# Side-chain replacements in a nanobody against UPF0235 protein ENR92_05010

The target is UPF0235 protein ENR92_05010 from a Deltaproteobacteria bacterium.

Target sequence: MARTFWVNVKPRARREAVVRRAQDEFLVTIHAPPADGEANRRLIELLAEFFHTAKSNIRILRGQKSRRKLIQVD

Starting nanobody, numbered sequentially along the chain: QVQLVESGGGLVQPGGSLRLSCAASRSVSSFLVVGWYRQAPGKERESVASHLRGQPLRYADSVKGRFTISRDNAKNTVYLQMNSLKPEDTAVYYCTTIDFATLDKSWGQGTQVTVSS

Modelled complex:
Amino acid sequence: MARTFWVNVKPRARREAVVRRAQDEFLVTIHAPPADGEANRRLIELLAEFFHTAKSNIRILRGQKSRRKLIQVD
Amino acid sequence: QVQLVESGGGLVQPGGSLRLSCAASRSVSSFLVVGWYRQAPGKERESVASHLRGQPLRYADSVKGRFTISRDNAKNTVYLQMNSLKPEDTAVYYCTTIDFATLDKSWGQGTQVTVSS
């Protein structure tokens, strides 16, 4: 059964972190610049580490080019 | 909110076995993820074994074939069976969980495993 949640991404951050803000919402800070491919790739790596799972189990469902993204872990 | 209590660590000779237990204060069936991390002195924490609900069990390459993660729903306990232990397995082992409903990540206090002759 898949689990979905929202992520707000803050690129060019001093520290990288995955912080739960609410039941279905995270703030993710990343060092990577705002270039979509780099930021999205790093986001998936951080979420895979947080969820203790493979990168292939993390998908961006909506908001590929937006700082606010709908994510699925499954 | 979820309390995790690890046990089963200790001193063991190379080639030996240990079974780590992680007793959870909630039903193990409520977890999206159960897993084990370890951290050796002076090293970064590393993933050892994990289970994301509905997906295959996952293991670090260094422990494949030697370690097995499992759970007992009746006892609300997650296990790590460690066989053929090596000095390189010496570390503090942490149980971790992520709740399905809240997405809260929880850690136990850790249990020391020392593999030495």

All structures and binding outcomes here are computer predictions rather than measurements.

1. Leu52Gln + Leu103Phe changes two binder leucines: Leu52 in CDR2 lies against target Thr53, Asn57, Val73 and Asp74, and Leu103 in CDR3 against target Arg3, Phe5 and Phe26. The mutant is predicted to stick far worse than the starting design, which remains the current lead. Gln52 trades its packing for hydrogen bonds to target Thr53 and the Asp74 backbone, while Phe103 additionally reaches target Phe51 and Val73. Lost nonpolar contact or crowding by the ring could be responsible.

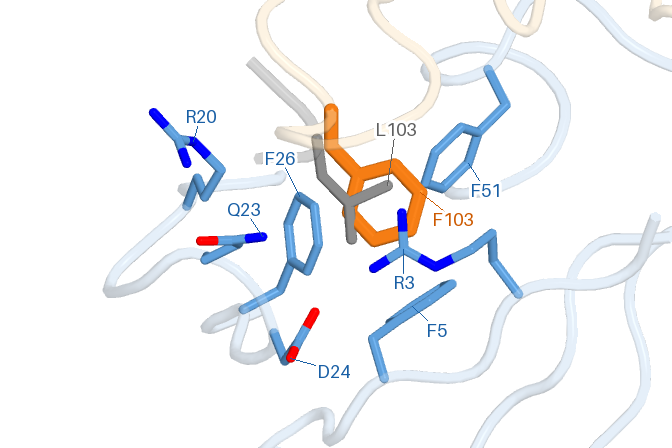
Leu103Phe among target Arg3, Phe5, Phe26 and Phe51, with the old side chain gray, the new one orange and target residues blue. In every panel, a dashed line is a polar contact in that particular model; a bond that most other predictions lack is treated as absent in the text.

2. Ile98Val shortens a CDR3 side chain that touches target Phe50 and Phe51. Predicted binding is about unchanged, and the replacement is set aside. Valine retains only the Phe51 contact, suggesting that reaching Phe50 from here adds little.

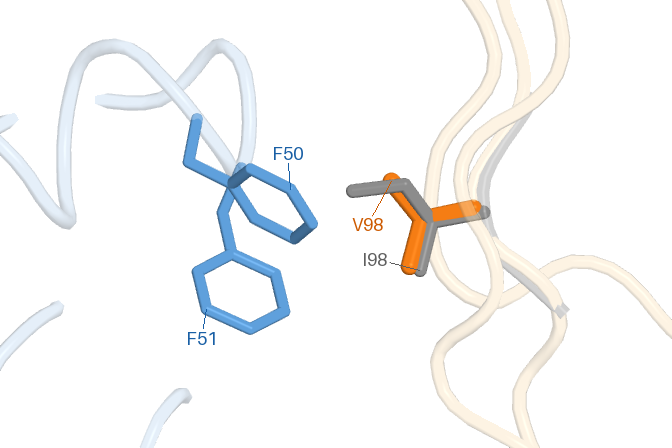
Ile98Val beside target Phe50 and Phe51.

3. Ile98Phe + Thr102Glu alters that same isoleucine and a CDR3 threonine whose backbone hydrogen-bonds to target Arg20. Carrying both, the binder is severely impaired in modelled binding. It cannot be placed reliably on the target, so either the bulkier ring or the added charge may be at fault.

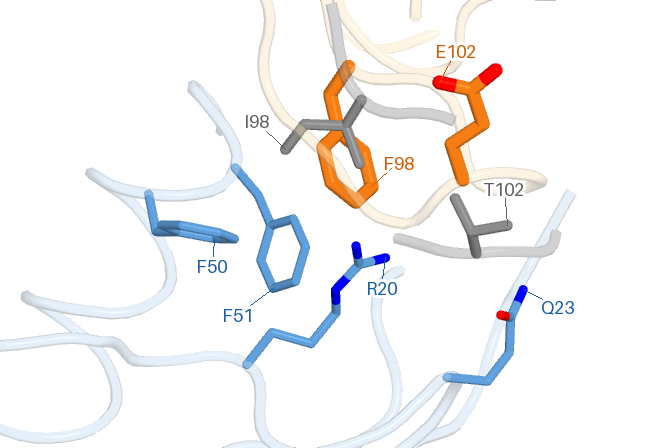
Ile98Phe + Thr102Glu with target Arg20, Gln23, Phe50 and Phe51.

4. Phe100Asn replaces a CDR3 residue that rests on target Met1 and Arg3 and bonds to Arg3 through its backbone. This binder is expected to hold far less well than the current lead. It docks differently, with Asn100 hydrogen-bonding to target Arg62, so the ring probably helps anchor the loop at the target's N-terminus.

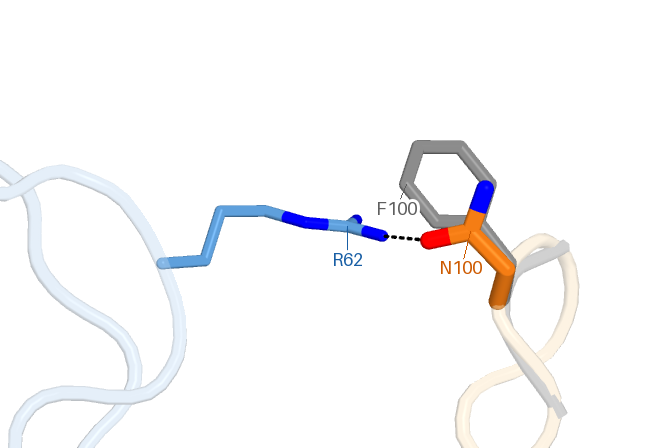
Phe100Asn near target Arg62, with the earlier binder superimposed on the mutant's pose.

5. Val33Ile adds one carbon to a CDR1 side chain that meets target Phe51. For this mutant, computed binding deteriorates sharply. Ile33 still meets Phe51, but binder Leu52 loses contact with target Thr53. The site seems to have little spare room, and extra bulk may displace the neighbouring loop.

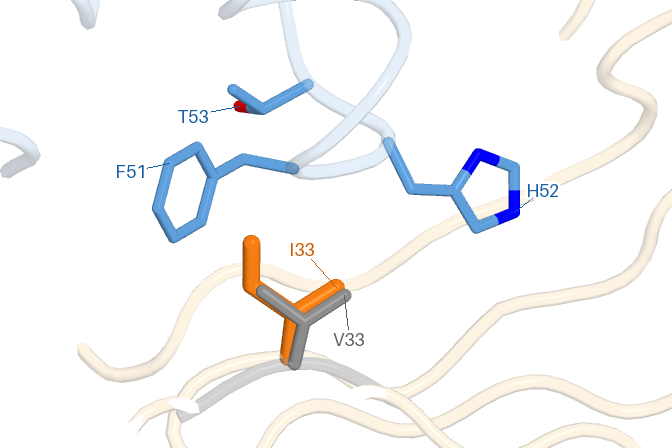
Val33Ile next to target Phe51, His52 and Thr53.

6. Ile98Val + Asp104Arg shortens the isoleucine on target Phe50 and Phe51 again and reverses a CDR3 charge that forms a salt bridge with target Arg20. With this pair, the binder is improved in predicted binding and becomes the current lead. Val98 touches Phe51, Arg104 sits near the similarly charged Arg20, and binder Lys105 gains a hydrogen bond to the target's Glu49 backbone. Since Ile98Val alone is neutral, the arginine probably supplies the gain, though its own contacts do not explain why.

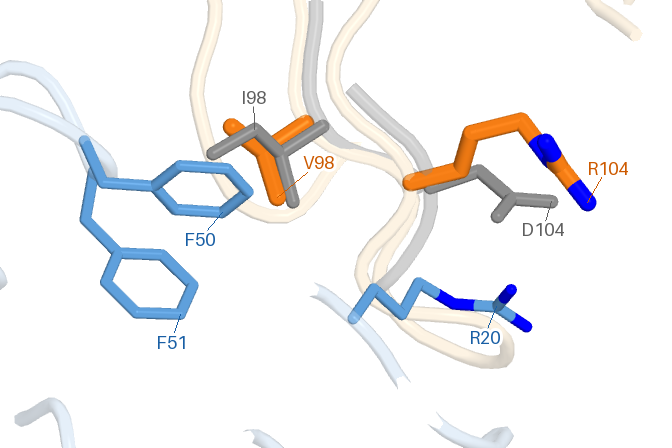
Ile98Val + Asp104Arg with target Arg20, Phe50 and Phe51.

7. Ser50Leu + Phe100Leu replaces a CDR2 serine, which touches target His52 and hydrogen-bonds to its backbone, and the ring lying on target Met1 and Arg3. The mutant is predicted to attach far more weakly than the current lead. No dependable arrangement emerges. Leucine may be too large at position 50, a poor substitute for the flat ring at 100, or both.

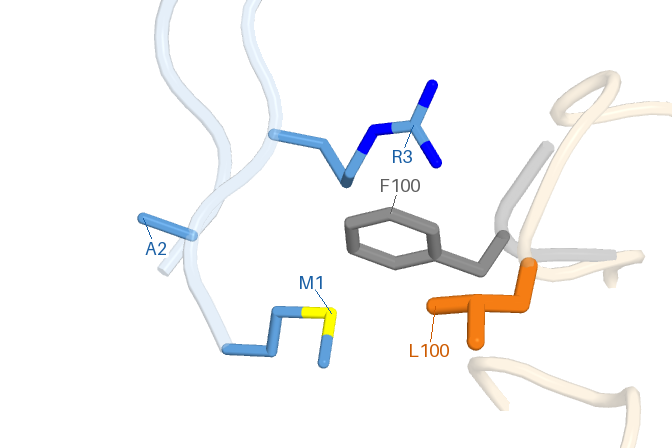
Phe100Leu beside target Met1, Ala2 and Arg3.

8. Thr96Asp puts an acid at the base of CDR3, where threonine hydrogen-bonds to target His52. Binding is predicted to improve, and this mutant becomes the current lead. Asp96 keeps the bond, and both it and binder Ser47 now pack against His52. A carboxylate is plausibly a better partner for the imidazole, enough to offset two losses: binder Gln55 leaves target Asn57, and binder Lys105 releases target Glu49.

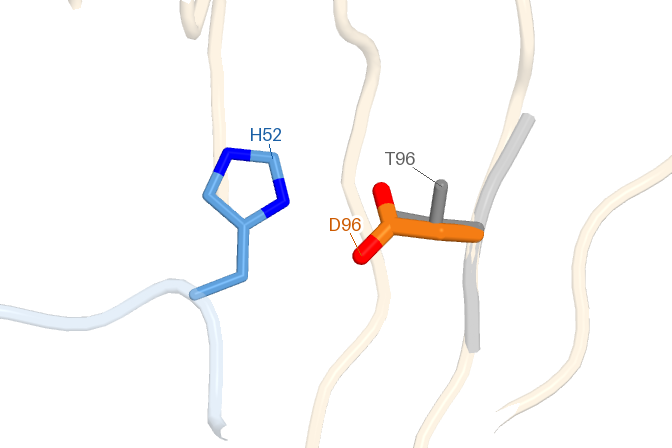
Thr96Asp beside target His52.

9. Gly35His + Leu103Tyr enlarges a CDR1 glycine that grazes target His52 and the leucine now nestled among target Arg3, Phe5, Phe26 and Phe51. Carrying these, the binder is greatly weakened in computed binding. Its position is uncertain, but both sites may lack room for a ring, and the tyrosine hydroxyl may suit the phenylalanine cluster poorly.

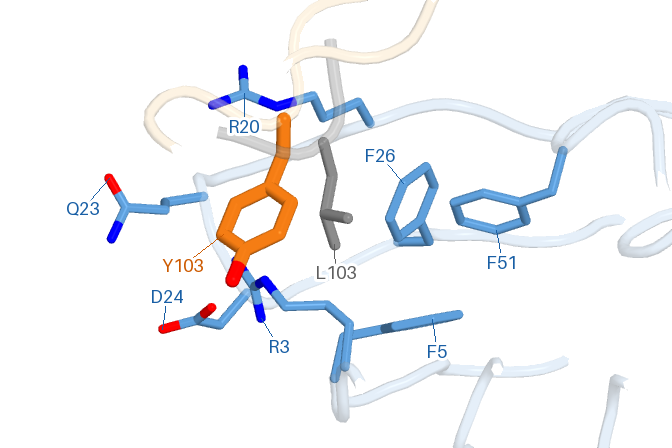
Leu103Tyr superimposed on the earlier design's pose, among target Arg3, Phe5, Phe26 and Phe51.

10. Arg104Glu restores a negative charge where the binder's arginine lies against target Arg20. The mutant is expected to stick about as well as the current lead, which keeps its arginine. Glu104 leans on Arg20 without forming a salt bridge. With opposite charges performing alike, side-chain length may matter more here than charge.

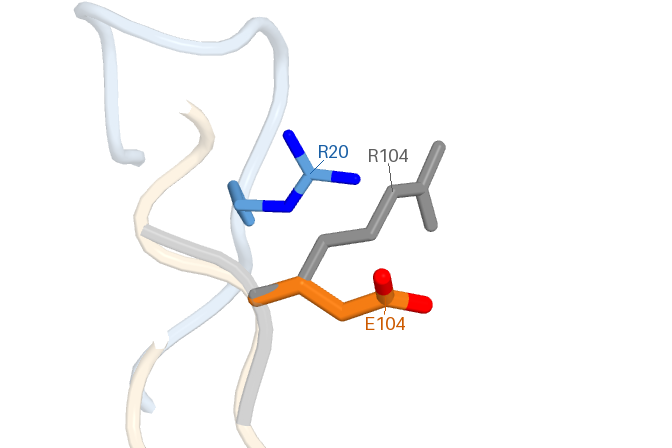
Arg104Glu beside target Arg20.

11. Leu32Gln + Gln55Arg + Val98Tyr spans all three binder loops. Leu32 contacts target Arg3 and Phe51, Gln55 touches target Asp74 and bonds to its backbone, and Val98 meets Phe51. Modelled binding falls steeply. Gln32 has no stable partner, while Arg55 bonds to the target backbone at Met1 and Asp74, and Tyr98 does so at Phe51. Binder Val33 loses Phe51, and binder Leu52 loses target Asn57 and Val73. The new polar contacts apparently cannot repay the lost packing.

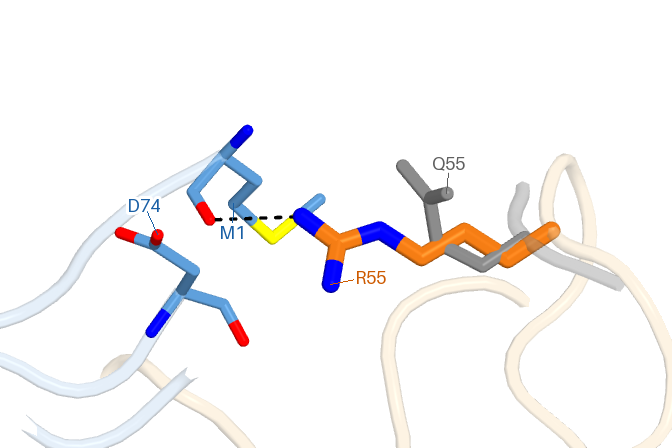
Gln55Arg near target Met1 and Asp74, with the earlier binder superimposed on the mutant's pose.

12. Gly54Tyr + Leu103Tyr + Arg104Asp changes a CDR2 glycine that just brushes target Met1, the leucine in the target's phenylalanine cluster and the arginine against target Arg20. So altered, the binder is heavily impaired in predicted binding. There is no trustworthy complex to inspect, although Leu103Tyr, shared with mutant 9, is a reasonable suspect.

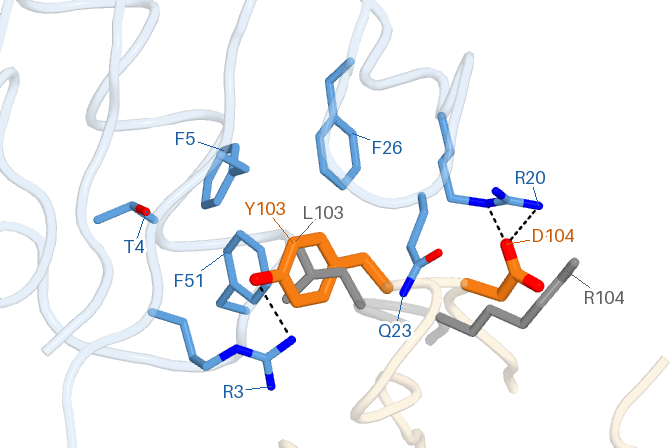
Leu103Tyr + Arg104Asp with target Arg3, Phe5, Arg20, Phe26 and Phe51.

13. Leu32Tyr + Ser50Gly + Arg104Thr replaces the leucine on target Arg3 and Phe51, the serine at target His52 and the arginine on target Arg20. This binder is computed to hold far worse than the current lead. Thr104 still touches Arg20, but neither Tyr32 nor Gly50 keeps a lasting contact. Binder Ser47 stops packing against His52, and binder Leu52 leaves target Asn57 and Val73, suggesting a broad loosening of the interface.

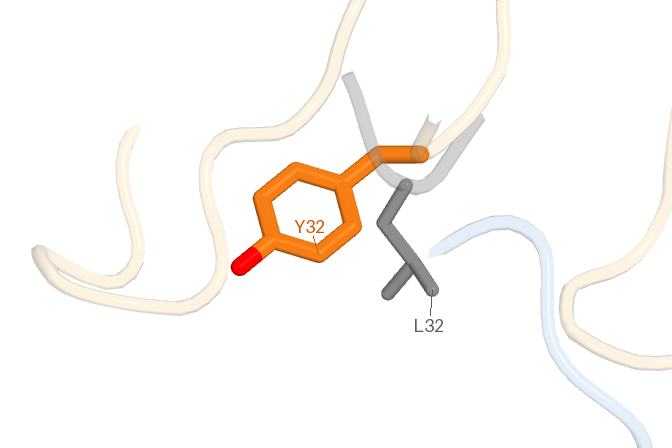
Leu32Tyr, with the earlier binder superimposed on the mutant's pose and no target residue near enough to draw.

14. Gly54Ile + Arg58Ile + Ala101Gln alters the glycine near target Met1, a CDR2 arginine lying along target Thr53 and Ala54, and a CDR3 alanine whose backbone bonds to target Arg3. Predicted binding worsens greatly. Gln101 preserves that bond, but both isoleucines only skim the target. Binder Val33 and Leu52 lose the same packing as in mutant 11, which may explain the decline without identifying the replacement responsible.

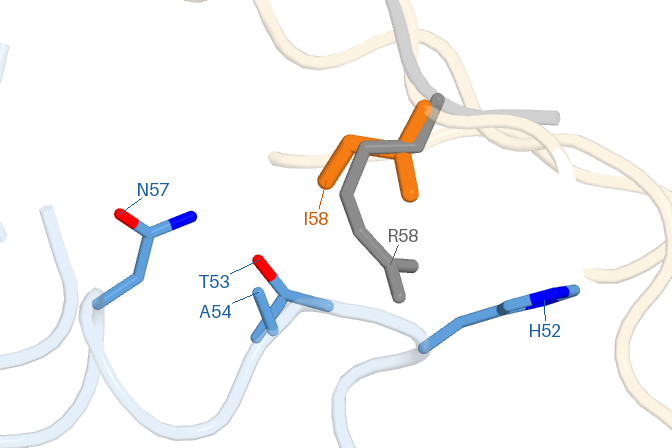
Arg58Ile with target His52, Thr53, Ala54 and Asn57.

15. Val33Thr + Gln55Arg + Thr102Ser changes the valine on target Phe51, the glutamine at target Asp74 and the threonine whose backbone bonds to target Arg20. Carrying all three, the binder is stronger in predicted binding and becomes the current lead. Thr33, similar in size to valine, stays against Phe51 and adds a hydrogen bond to its backbone. Arg55 adds a salt bridge to Asp74, and Ser102 preserves the Arg20 bond. Binder Leu32 also reaches target Val73, while binder Ser50 loses its bond to target His52. Adding polar partners while largely retaining the packing probably helps, though no replacement is tested alone.

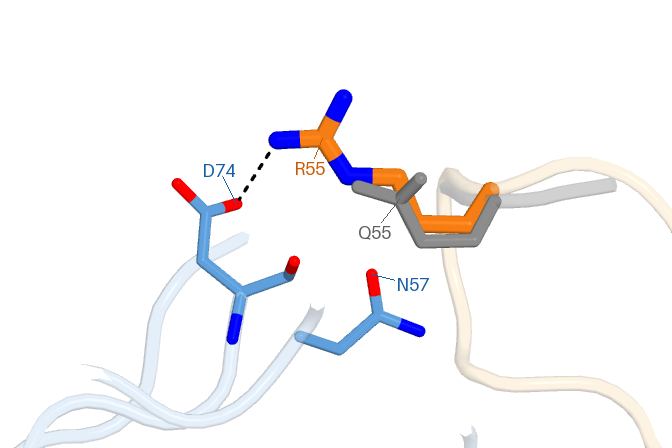
Gln55Arg beside target Asn57 and Asp74.

16. Ser50Met + Leu52Phe + Asp96Thr replaces the serine and aspartate that contact target His52, and the leucine on target Asn57, Val73 and Asp74. The mutant is predicted to grip far less well than the current lead. Met50 and Thr96 still contact His52, but Phe52 shifts onto target His52 and Thr53. Binder Leu32 and Thr33 both stop packing against target Phe51, so the larger CDR2 side chains may lever CDR1 away. Undoing Thr96Asp probably costs something too.

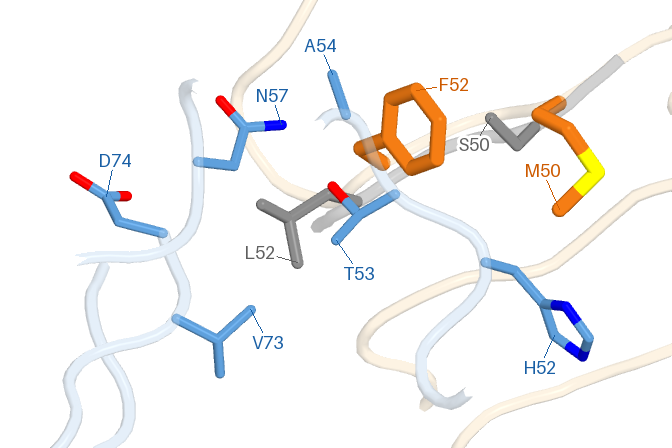
Ser50Met + Leu52Phe with target His52, Thr53, Asn57, Val73 and Asp74.

17. Arg58Lys + Leu103Gln exchanges the arginine touching target Ala54 and the leucine among target Arg3, Phe5, Phe26 and Phe51. For this pair, modelled binding deteriorates badly. The binder finds no convincing placement. A polar amide in an aromatic hollow seems the likelier cause, though the lysine cannot be cleared.

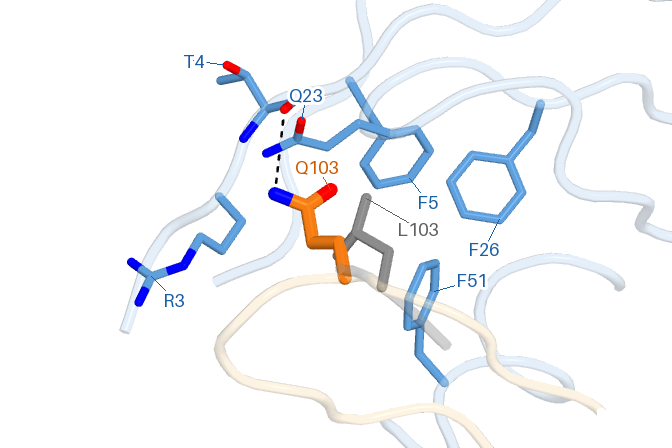
Leu103Gln among target Arg3, Phe5, Phe26 and Phe51.

18. Leu32Val + Ser102Gly trims the leucine spanning target Arg3, Phe51 and Val73, and the serine whose backbone bonds to target Arg20. With both, the binder is much poorer in computed binding. Its contacts cannot be read with confidence; valine may lack the reach, or glycine may make CDR3 too flexible.

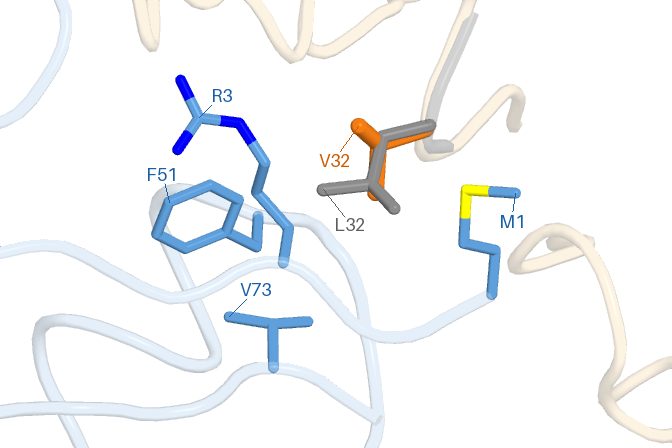
Leu32Val superimposed on the earlier design's pose, near target Met1, Arg3, Phe51 and Val73.

19. Gly35Thr + Arg58Met + Leu103Phe changes the glycine at the edge of target His52, the arginine on target Ala54 and the leucine in the target's phenylalanine cluster. This binder is expected to stick far worse than the current lead. No well-defined complex results. Crowding at position 103 would agree with mutant 1, but the other replacements could also contribute.

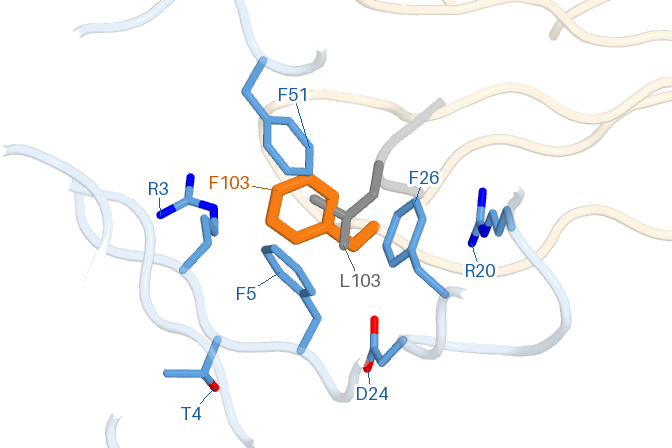
Leu103Phe among target Arg3, Phe5, Phe26 and Phe51.

The best design is mutant 15, which carries Val33Thr + Gln55Arg + Thr96Asp + Ile98Val + Thr102Ser + Asp104Arg and is predicted to bind far better than the starting nanobody.

Final sequence: QVQLVESGGGLVQPGGSLRLSCAASRSVSSFLTVGWYRQAPGKERESVASHLRGRPLRYADSVKGRFTISRDNAKNTVYLQMNSLKPEDTAVYYCDTVDFASLRKSWGQGTQVTVSS

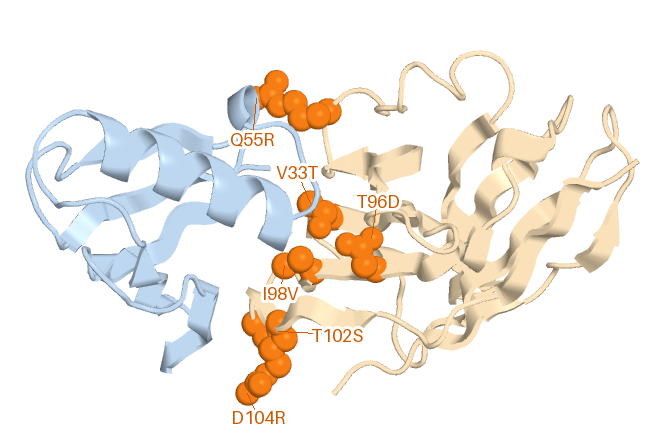
The final complex, with the target pale blue, the binder pale orange and side chains that differ from the start as orange spheres.

Against this target, the predictions favor closely fitted nonpolar side chains on the binder: Leu103 among target Phe5, Phe26 and Phe51, Leu32 and Leu52 around target Val73, and Phe100 over target Met1 and Arg3. Beside Phe51, binder position 98 accepts valine or isoleucine, whereas position 33 accommodates valine or threonine but not the larger isoleucine.

Around that packing, they favor binder Asp96 and the small Ser47 and Ser50 at target His52, and probably binder Arg55 opposite target Asp74. The backbone of binder residues 100 to 102 supplies hydrogen bonds to target Arg3 and Arg20, and binder position 104 accepts a long side chain of either charge.

The predictions disfavor exchanging binder Phe100 for a small polar residue. They also argue against aromatic or polar replacements for the binder's three interface leucines, added bulk at its positions 35, 50 and 54, and replacing its Arg58, although those warnings rest on combined replacements. New hydrogen bonds and salt bridges appear to pay only when the packing against target Phe51 and Val73 survives.